A lysine on a loop near the end of (R)-mandelonitrile lyase puts a positive charge beside a patch of methionine, valine and aromatic side chains. Here we follow an antibody Fv at that site through rounds of mutation, each built on the best design so far and compared with it. All structures and binding effects come from a prediction model, and none has been measured in the lab.

The target: MKIIKNAVSPSRIGAALVTFEPGARTAWHAHGAGQLLYVTEGKGWIQKAGEPKQLIEAGDTVWIAANEKHWHGASQDRAMSHVAVAEASETAPAAIWMEKVTDDEYQA

The starting Fv: VH: EVQLVESGGGLVQPGGSLRLSCAASGFFFRNYDIHWVRQAPGKGLEWVARIRIIDGVTRYADSVKGRFTISADTSKNTAYLQMNSLRAEDTAVYYCSRVDFFGPPILDVWGQGTLVTVSS VL: DIQMTQSPSSLSASVGDRVTITCRASQDIGYYLAWYQQKPGKAPKLLIYSVDDLESGVPSRFSGSRSGTDFTLTISSLQPEDFATYYCQQSYTDLWTFGQGTKVEIK

Modelled complex:
Amino acid sequence: MKIIKNAVSPSRIGAALVTFEPGARTAWHAHGAGQLLYVTEGKGWIQKAGEPKQLIEAGDTVWIAANEKHWHGASQDRAMSHVAVAEASETAPAAIWMEKVTDDEYQA
Amino acid sequence: EVQLVESGGGLVQPGGSLRLSCAASGFFFRNYDIHWVRQAPGKGLEWVARIRIIDGVTRYADSVKGRFTISADTSKNTAYLQMNSLRAEDTAVYYCSRVDFFGPPILDVWGQGTLVTVSS
Amino acid sequence: DIQMTQSPSSLSASVGDRVTITCRASQDIGYYLAWYQQKPGKAPKLLIYSVDDLESGVPSRFSGSRSGTDFTLTISSLQPEDFATYYCQQSYTDLWTFGQGTKVEIK
Repeated sequence: MKIIKNAVSPSRIGAALVTFEPGARTAWHAHGAGQLLYVTEGKGWIQKAGEPKQLIEAGDTVWIAANEKHWHGASQDRAMSHVAVAEASETAPAAIWMEKVTDDEYQA
Repeated sequence: EVQLVESGGGLVQPGGSLRLSCAASGFFFRNYDIHWVRQAPGKGLEWVARIRIIDGVTRYADSVKGRFTISADTSKNTAYLQMNSLRAEDTAVYYCSRVDFFGPPILDVWGQGTLVTVSS
Repeated sequence: DIQMTQSPSSLSASVGDRVTITCRASQDIGYYLAWYQQKPGKAPKLLIYSVDDLESGVPSRFSGSRSGTDFTLTISSLQPEDFATYYCQQSYTDLWTFGQGTKVEIK
């Protein structure tokens, strides 16, 4: 992961380039003000709670709504990189990390 | 395979210095925080320090603040604990462990530990 | 600093017994609590995180629960391999603290 921009007043924008190894993924989590993902390389998965897993690949843009529980990561056989952009909040944590994504959930 | 290997422990006199290393392999080092946890002989676990690899931000337990410095070299996938002004109560096995930046704040993989003895 | 107080300090039990270990936080820590197992001469191993989520590969006889600032680790049917010392740990603040440990001995 490389930080592209820290949120520093007056700007609230934080941005990072994130890379996942094959099979690697986040835990389930949410962002208080939502999150934009732009996939720069490879392919991977995103899943919002209550929805099926969706393939994402280089060139794809994903918007995740405020407080929407989700996870994302690389596919089993290929690494994946994406830019993540989120709005910082002084009243809430940047992310609320929840349970790990099980192998069964990942492979479903 | 995911591995952490500590090294650099040994015998040192009070007031002396020692540098521990934590060599990481099998994972994207930059996606993790590295923590040091110590255990005095016959005693419990004590959290010592952590470094967030992505930006180098550090935190220290009060018992070591000002004497210990945690650092990392991403080109070598290695974290370090520089220990200065050592005291007898710093005698312990020192473990390094990792925390997934993209997951719950827990110590999921541990090294085998390295013994530091501070004695006259 | 947040103090984590475990009880008992040690216990003896027979194979098959239900064992409970408690941990009390000195303030509210939400769900930022983990349990670790340490066998003699070995590094600690994560068992449970976020109060009640089992780490991969941990047997289902282990479980965790919370009531306010009181946290409990339960082993529903103690096995010979469960002889170890158990530690709770809070990660609510950026200054992490462990309980003093509970040694479990098999009769």

H: and L: mark the antibody's heavy and light chains, and residues without a prefix belong to the target. Numbering runs sequentially along each chain.

That lysine is K100. In the starting model it forms a salt bridge with L:E55 and lies against H:P104 and L:Y49, which also hydrogen-bonds to its backbone. H:F102 nestles among M1, V18, F20, T26 and W97, with a backbone-to-backbone hydrogen bond to A27. CDR-H1 and CDR-H2 cover M1, I3, T19 and E21.

## Round 1: H:P104G, H:I106M and L:D53N

With H:P104G, H:I106M and L:D53N, the modelled interaction gets much weaker. H:P104 originally rests against K100, while H:I106 grazes K100 and L:D53 grazes E99. The variant has no reliable placement. Swapping rigid proline for glycine may loosen CDR-H3, but the three effects cannot be separated.

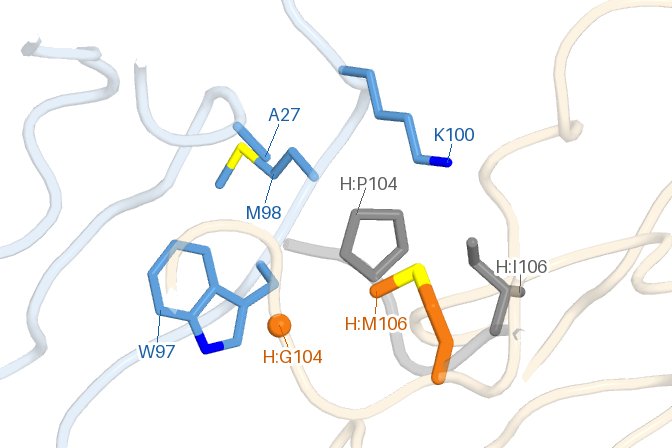
H:P104G and H:I106M near W97 and K100, with old side chains in gray, new ones in orange and target residues in blue. In every panel, a dashed line is a polar contact in that particular model; only those that persist from model to model count as bonds in the text.

## Round 2: H:F28R, H:D55L and H:G103R

Combining H:F28R, H:D55L and H:G103R greatly weakens the predicted interaction. Beforehand, H:F28 lies on T19 and E21, H:D55 meets I3, and H:G103 brushes A27 and W97. The model cannot settle on a pose afterwards. An arginine may be hard to fit where a glycine sits, though any of these mutations could contribute.

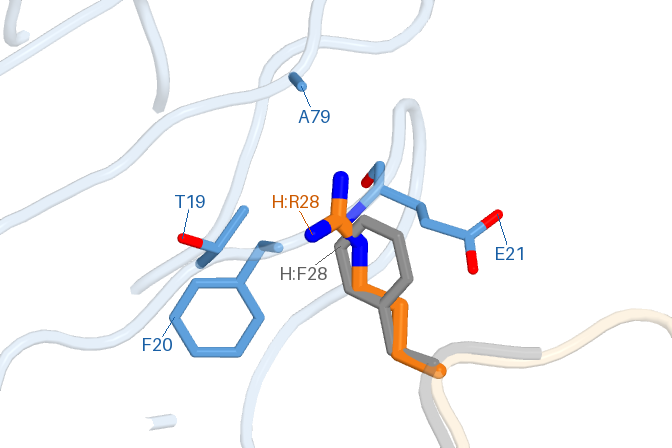
H:F28R beside T19, F20 and E21, with the variant overlaid on the earlier pose.

## Round 3: H:I54V, H:I106D and H:D108P

H:I54V, H:I106D and H:D108P together leave the modelled interaction far weaker. H:I54 normally leans on M1 and I3, and the other two positions only skim K100. Proline restricts the backbone and could reshape CDR-H3, but without a trustworthy pose that is a guess.

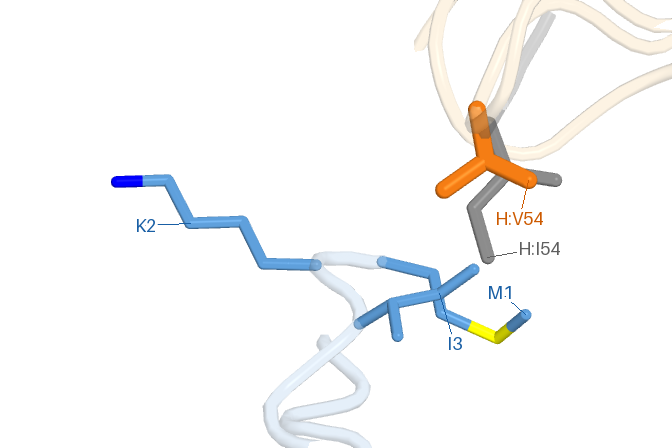
H:I54V near M1, K2 and I3, superimposed on the earlier pose.

## Round 4: H:F101M

H:F101M leaves the modelled interaction about the same, so it is not kept. The methionine sits against M1 just as the phenylalanine does, suggesting that this CDR-H3 contact does not need an aromatic ring.

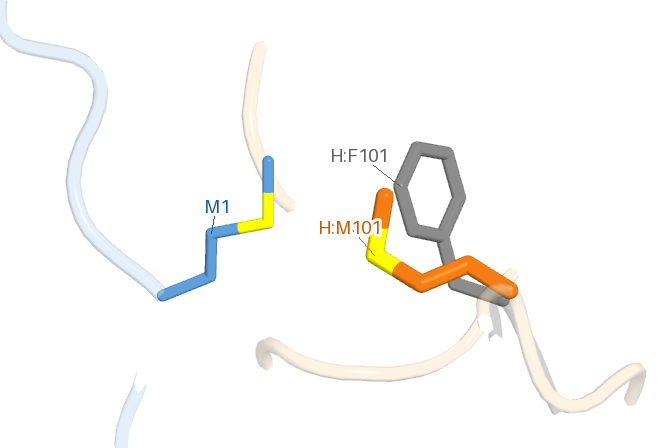
H:F101M next to the target's M1.

## Round 5: H:N31F

After H:N31F, the predicted interaction is much weaker. This CDR-H1 asparagine hydrogen-bonds to the backbone of M1 and T19. Phenylalanine is bulkier and its side chain cannot make those bonds, which plausibly explains why the variant finds no convincing position.

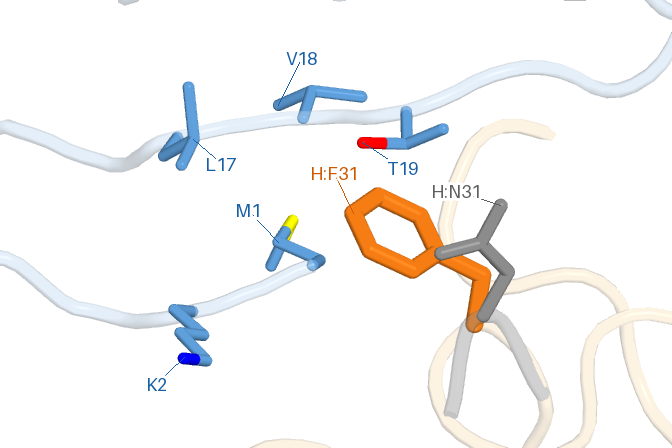
H:N31F near M1, V18 and T19, laid onto the earlier pose.

## Round 6: H:F101Y

H:F101Y makes little difference to the modelled interaction. Tyrosine keeps the contact with M1, and its hydroxyl brings no evident benefit. The starting Fv is still the best design so far.

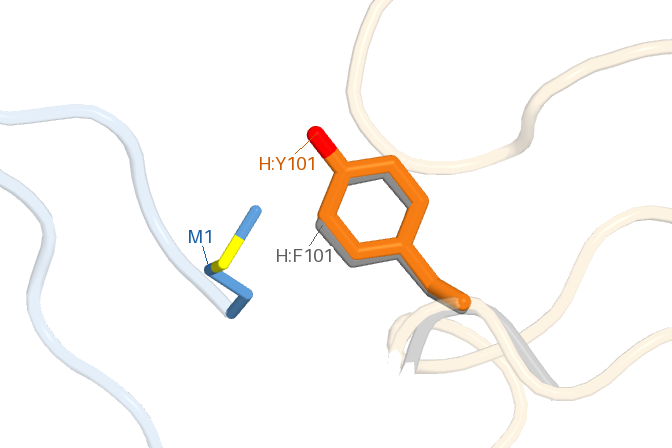
H:F101Y alongside M1.

## Round 7: H:I54F, H:F102I and H:G103T

The trio H:I54F, H:F102I and H:G103T weakens the computed interaction. It enlarges the residue against M1 and I3, removes the ring from the patch around F20 and W97, and adds a side chain near A27. Losing that ring is a reasonable suspect, but the new pose is uncertain and no mutation is isolated.

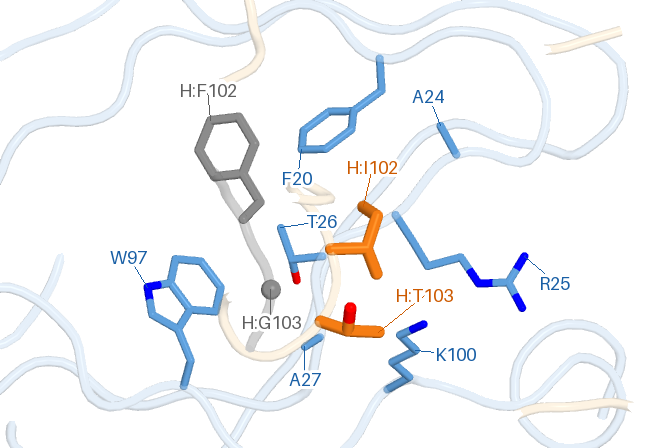
H:F102I and H:G103T near F20, T26, A27 and W97, overlaid on the earlier pose.

## Round 8: H:I106D

With H:I106D alone, the modelled interaction gets stronger, and this becomes the best design so far. Isoleucine hardly reaches K100, whereas aspartate forms a salt bridge with it. The lysine now has acidic partners on both antibody chains, which probably accounts for the gain. The same mutation appears in round 3, so the loss there seems to come from the company it keeps.

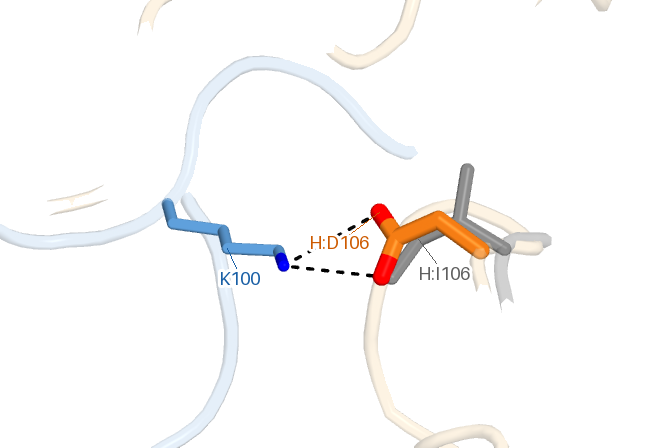
H:I106D beside K100.

## Round 9: H:F101H

Adding H:F101H strengthens the predicted interaction, and it is carried forward with H:I106D. Histidine rests against M1, as phenylalanine, methionine and tyrosine all do, so the contacts do not explain the gain. A smaller, more polar ring may suit the spot, though only histidine is tried as a replacement with H:D106 present.

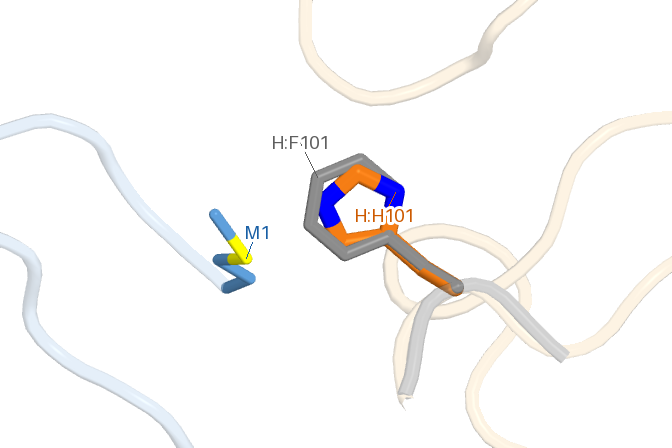
H:F101H next to M1.

## Round 10: H:N31S

H:N31S makes the modelled interaction weaker. The hydrogen bonds to the M1 and T19 backbone disappear, leaving only a faint touch on T19. Serine is polar but probably too short. Together with round 5, this suggests that both the reach and the amide of asparagine matter.

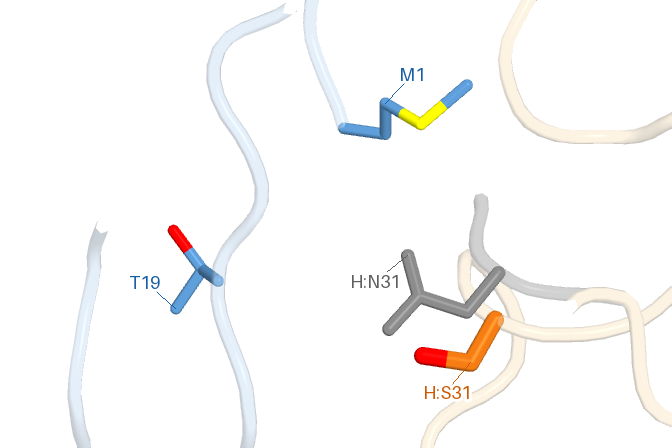
H:N31S with M1 and T19.

## Round 11: L:Y49F

With L:Y49F, the predicted interaction weakens sharply. In the best design so far, this framework tyrosine lies against E99 and K100 and hydrogen-bonds to the K100 backbone. Phenylalanine lacks only the hydroxyl, yet the model can no longer place the antibody with confidence. That points to the hydrogen bond as an important anchor.

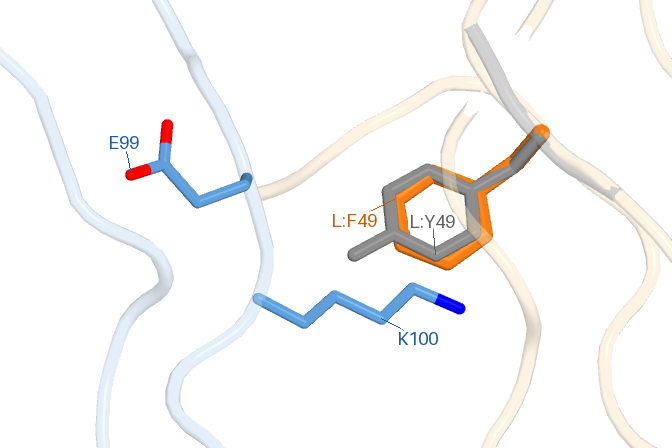
L:Y49F near E99 and K100, superimposed on the earlier pose.

## Round 12: H:F28D

H:F28D leaves the modelled interaction essentially unchanged and is not kept. The phenylalanine covers T19 and E21, and at this stage its backbone also hydrogen-bonds to E21. Aspartate instead puts a negative charge close to that glutamate. This looks unfavorable, and the contacts do not explain why it is tolerated.

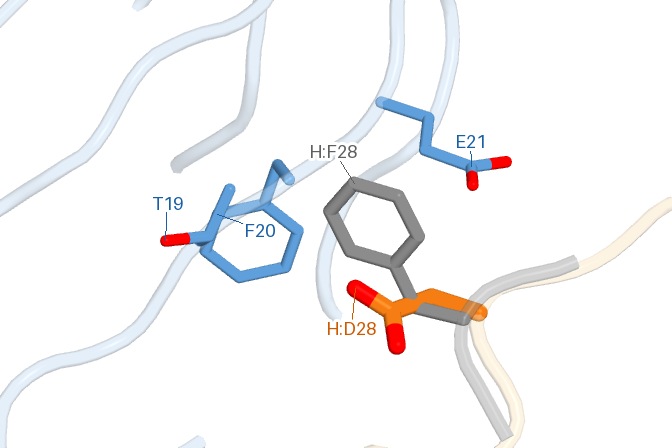
H:F28D beside T19, F20 and E21.

## Round 13: H:G103D

H:G103D gives a much weaker modelled interaction. The glycine follows H:F102 and only brushes A27 and W97, yet replacing it leaves no dependable pose. There may be no room for a side chain, the charge may be unwelcome, or the loop may need a backbone shape that favors glycine.

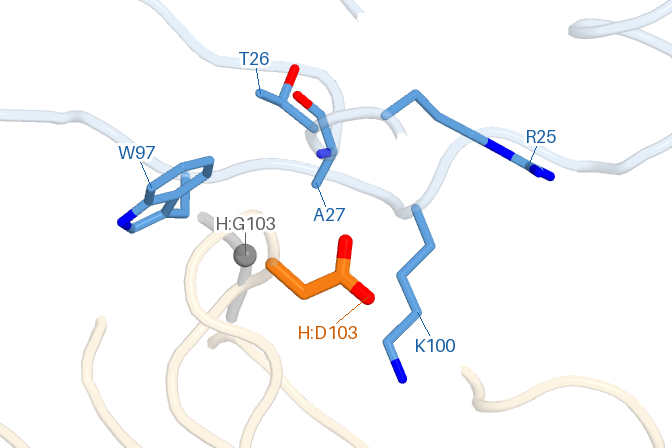
H:G103D near R25, A27, W97 and K100.

## Round 14: H:R30L, H:G103W and L:E55Q

When H:R30L, H:G103W and L:E55Q go in together, the computed interaction gets far weaker. H:R30 only grazes M1, but L:E55Q removes a charge paired with K100, and H:G103W puts a very large side chain at the glycine position. Either could hurt, and the unresolved pose offers no way to divide the blame.

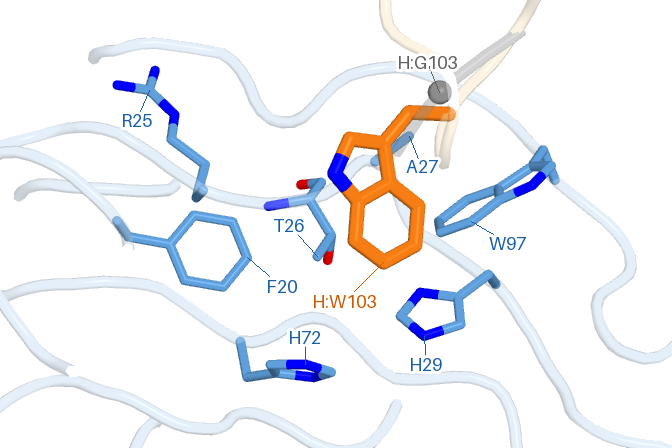
H:G103W near F20, A27, H29 and W97, laid onto the earlier pose.

## Round 15: H:R30H, H:D100Q and H:F102Y

H:R30H, H:D100Q and H:F102Y weaken the modelled interaction. H:H30 still skims M1, and H:Q100 trades a marginal contact with R25 for one with K100. H:Y102 keeps V18, F20, T26, W97 and the backbone bond to A27, but loses M1. A hydroxyl may fit this largely nonpolar patch poorly, although the other mutations could also be responsible.

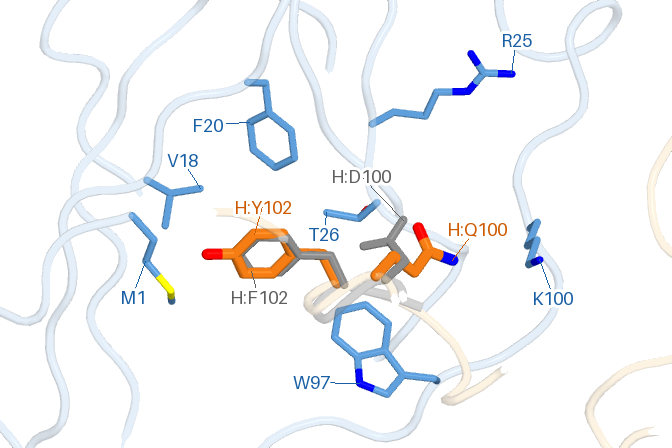
H:F102Y and H:D100Q with M1, F20, R25, W97 and K100.

## Round 16: H:G26K, H:I54V and H:D55P

With H:G26K, H:I54V and H:D55P, the modelled interaction gets stronger, and all three join the best design so far. Their own contacts hardly change. H:K26 only brushes E21, H:V54 still lies on M1 and I3, and H:P55 has no steady target contact, like the aspartate by this stage.

The difference appears at H:R30, which gains a hydrogen bond to the M1 backbone. A smaller valine and a stiffer proline might let the neighboring loops settle differently, but no single mutation can take the credit.

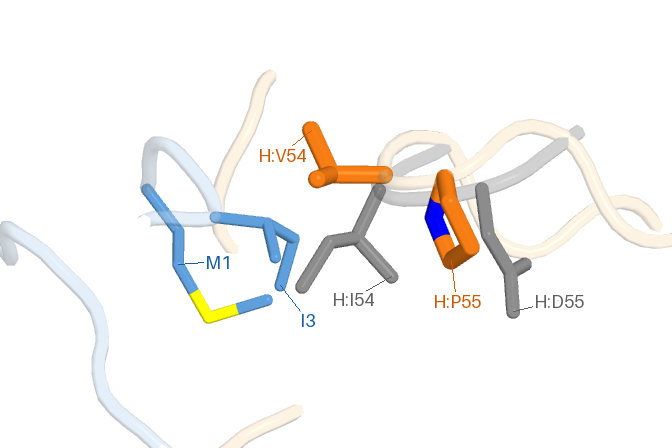
H:I54V and H:D55P near M1 and I3.

## Round 17: L:Y49W

L:Y49W makes the predicted interaction much weaker. Tyrosine's contacts with E99 and K100 give way to an uncertain pose. Tryptophan is aromatic and can donate a hydrogen bond, but it is larger and its donor sits elsewhere. Read with round 11, this suggests a need for tyrosine's particular geometry.

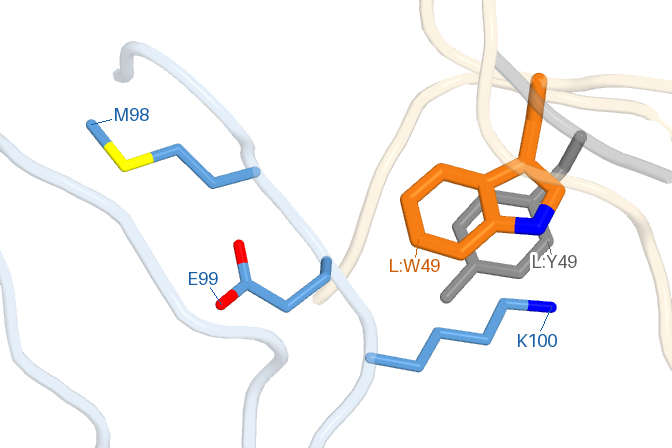
L:Y49W beside M98, E99 and K100.

## Round 18: H:G103E

After H:G103E, the modelled interaction is far weaker. Glycine's light contact with A27 and W97 is replaced by no clear binding arrangement. Glutamate's extra length does not rescue an acid here, and every variant that replaces this glycine fares worse, which fits a limit on space or backbone shape.

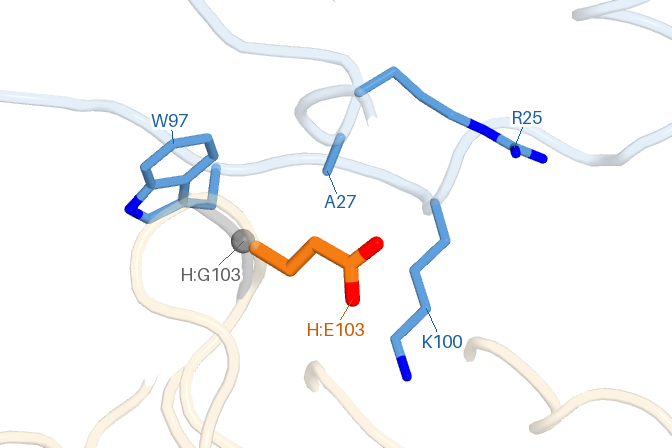
H:G103E near R25, A27, W97 and K100.

## What this target wants

The best design overall comes from round 16 and carries H:G26K, H:I54V, H:D55P, H:F101H and H:I106D. Its modelled interaction is much stronger than that of the starting Fv, and its interface is predicted with confidence.

The final Fv: VH: EVQLVESGGGLVQPGGSLRLSCAASKFFFRNYDIHWVRQAPGKGLEWVARIRIVPGVTRYADSVKGRFTISADTSKNTAYLQMNSLRAEDTAVYYCSRVDHFGPPDLDVWGQGTLVTVSS VL: DIQMTQSPSSLSASVGDRVTITCRASQDIGYYLAWYQQKPGKAPKLLIYSVDDLESGVPSRFSGSRSGTDFTLTISSLQPEDFATYYCQQSYTDLWTFGQGTKVEIK

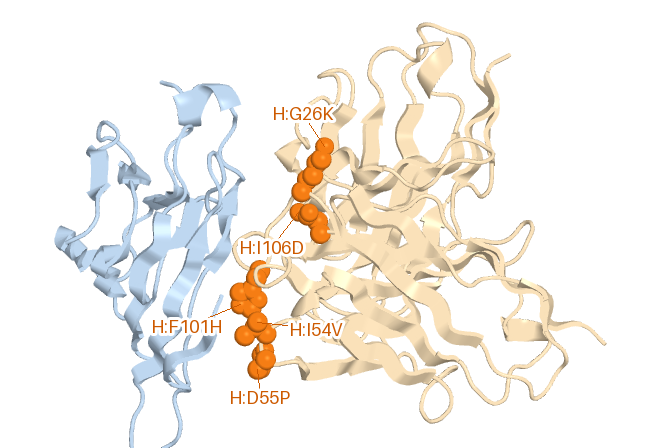
The whole final complex, with the target in pale blue, the binder in pale orange and side chains that differ from the start as orange spheres.

Around K100, the predictions favor acidic partners, H:D106 and L:E55, along with L:Y49 to hydrogen-bond to the lysine's backbone. Single mutations support the aspartate and the tyrosine, while L:E55 and the adjacent packing residue H:P104 are tested only in combinations. The patch around F20 and W97 appears to prefer the nonpolar ring of H:F102, also tested only in combinations, followed by glycine at H:103.

Near M1, the models favor the amide of H:N31 for bonding to the target backbone and histidine at H:101. A modest hydrophobic side chain at H:54 covers M1 and I3, and H:R30 adds a backbone bond once the round 16 mutations are present as a set. H:F28 looks more forgiving than its contacts suggest.

The predictions argue against giving H:103 a side chain, making H:31 shorter or bulky and nonpolar, and exchanging L:Y49 for phenylalanine or tryptophan. They favor keeping the hydrogen bonds to the target's backbone intact while matching the charge of its lysine.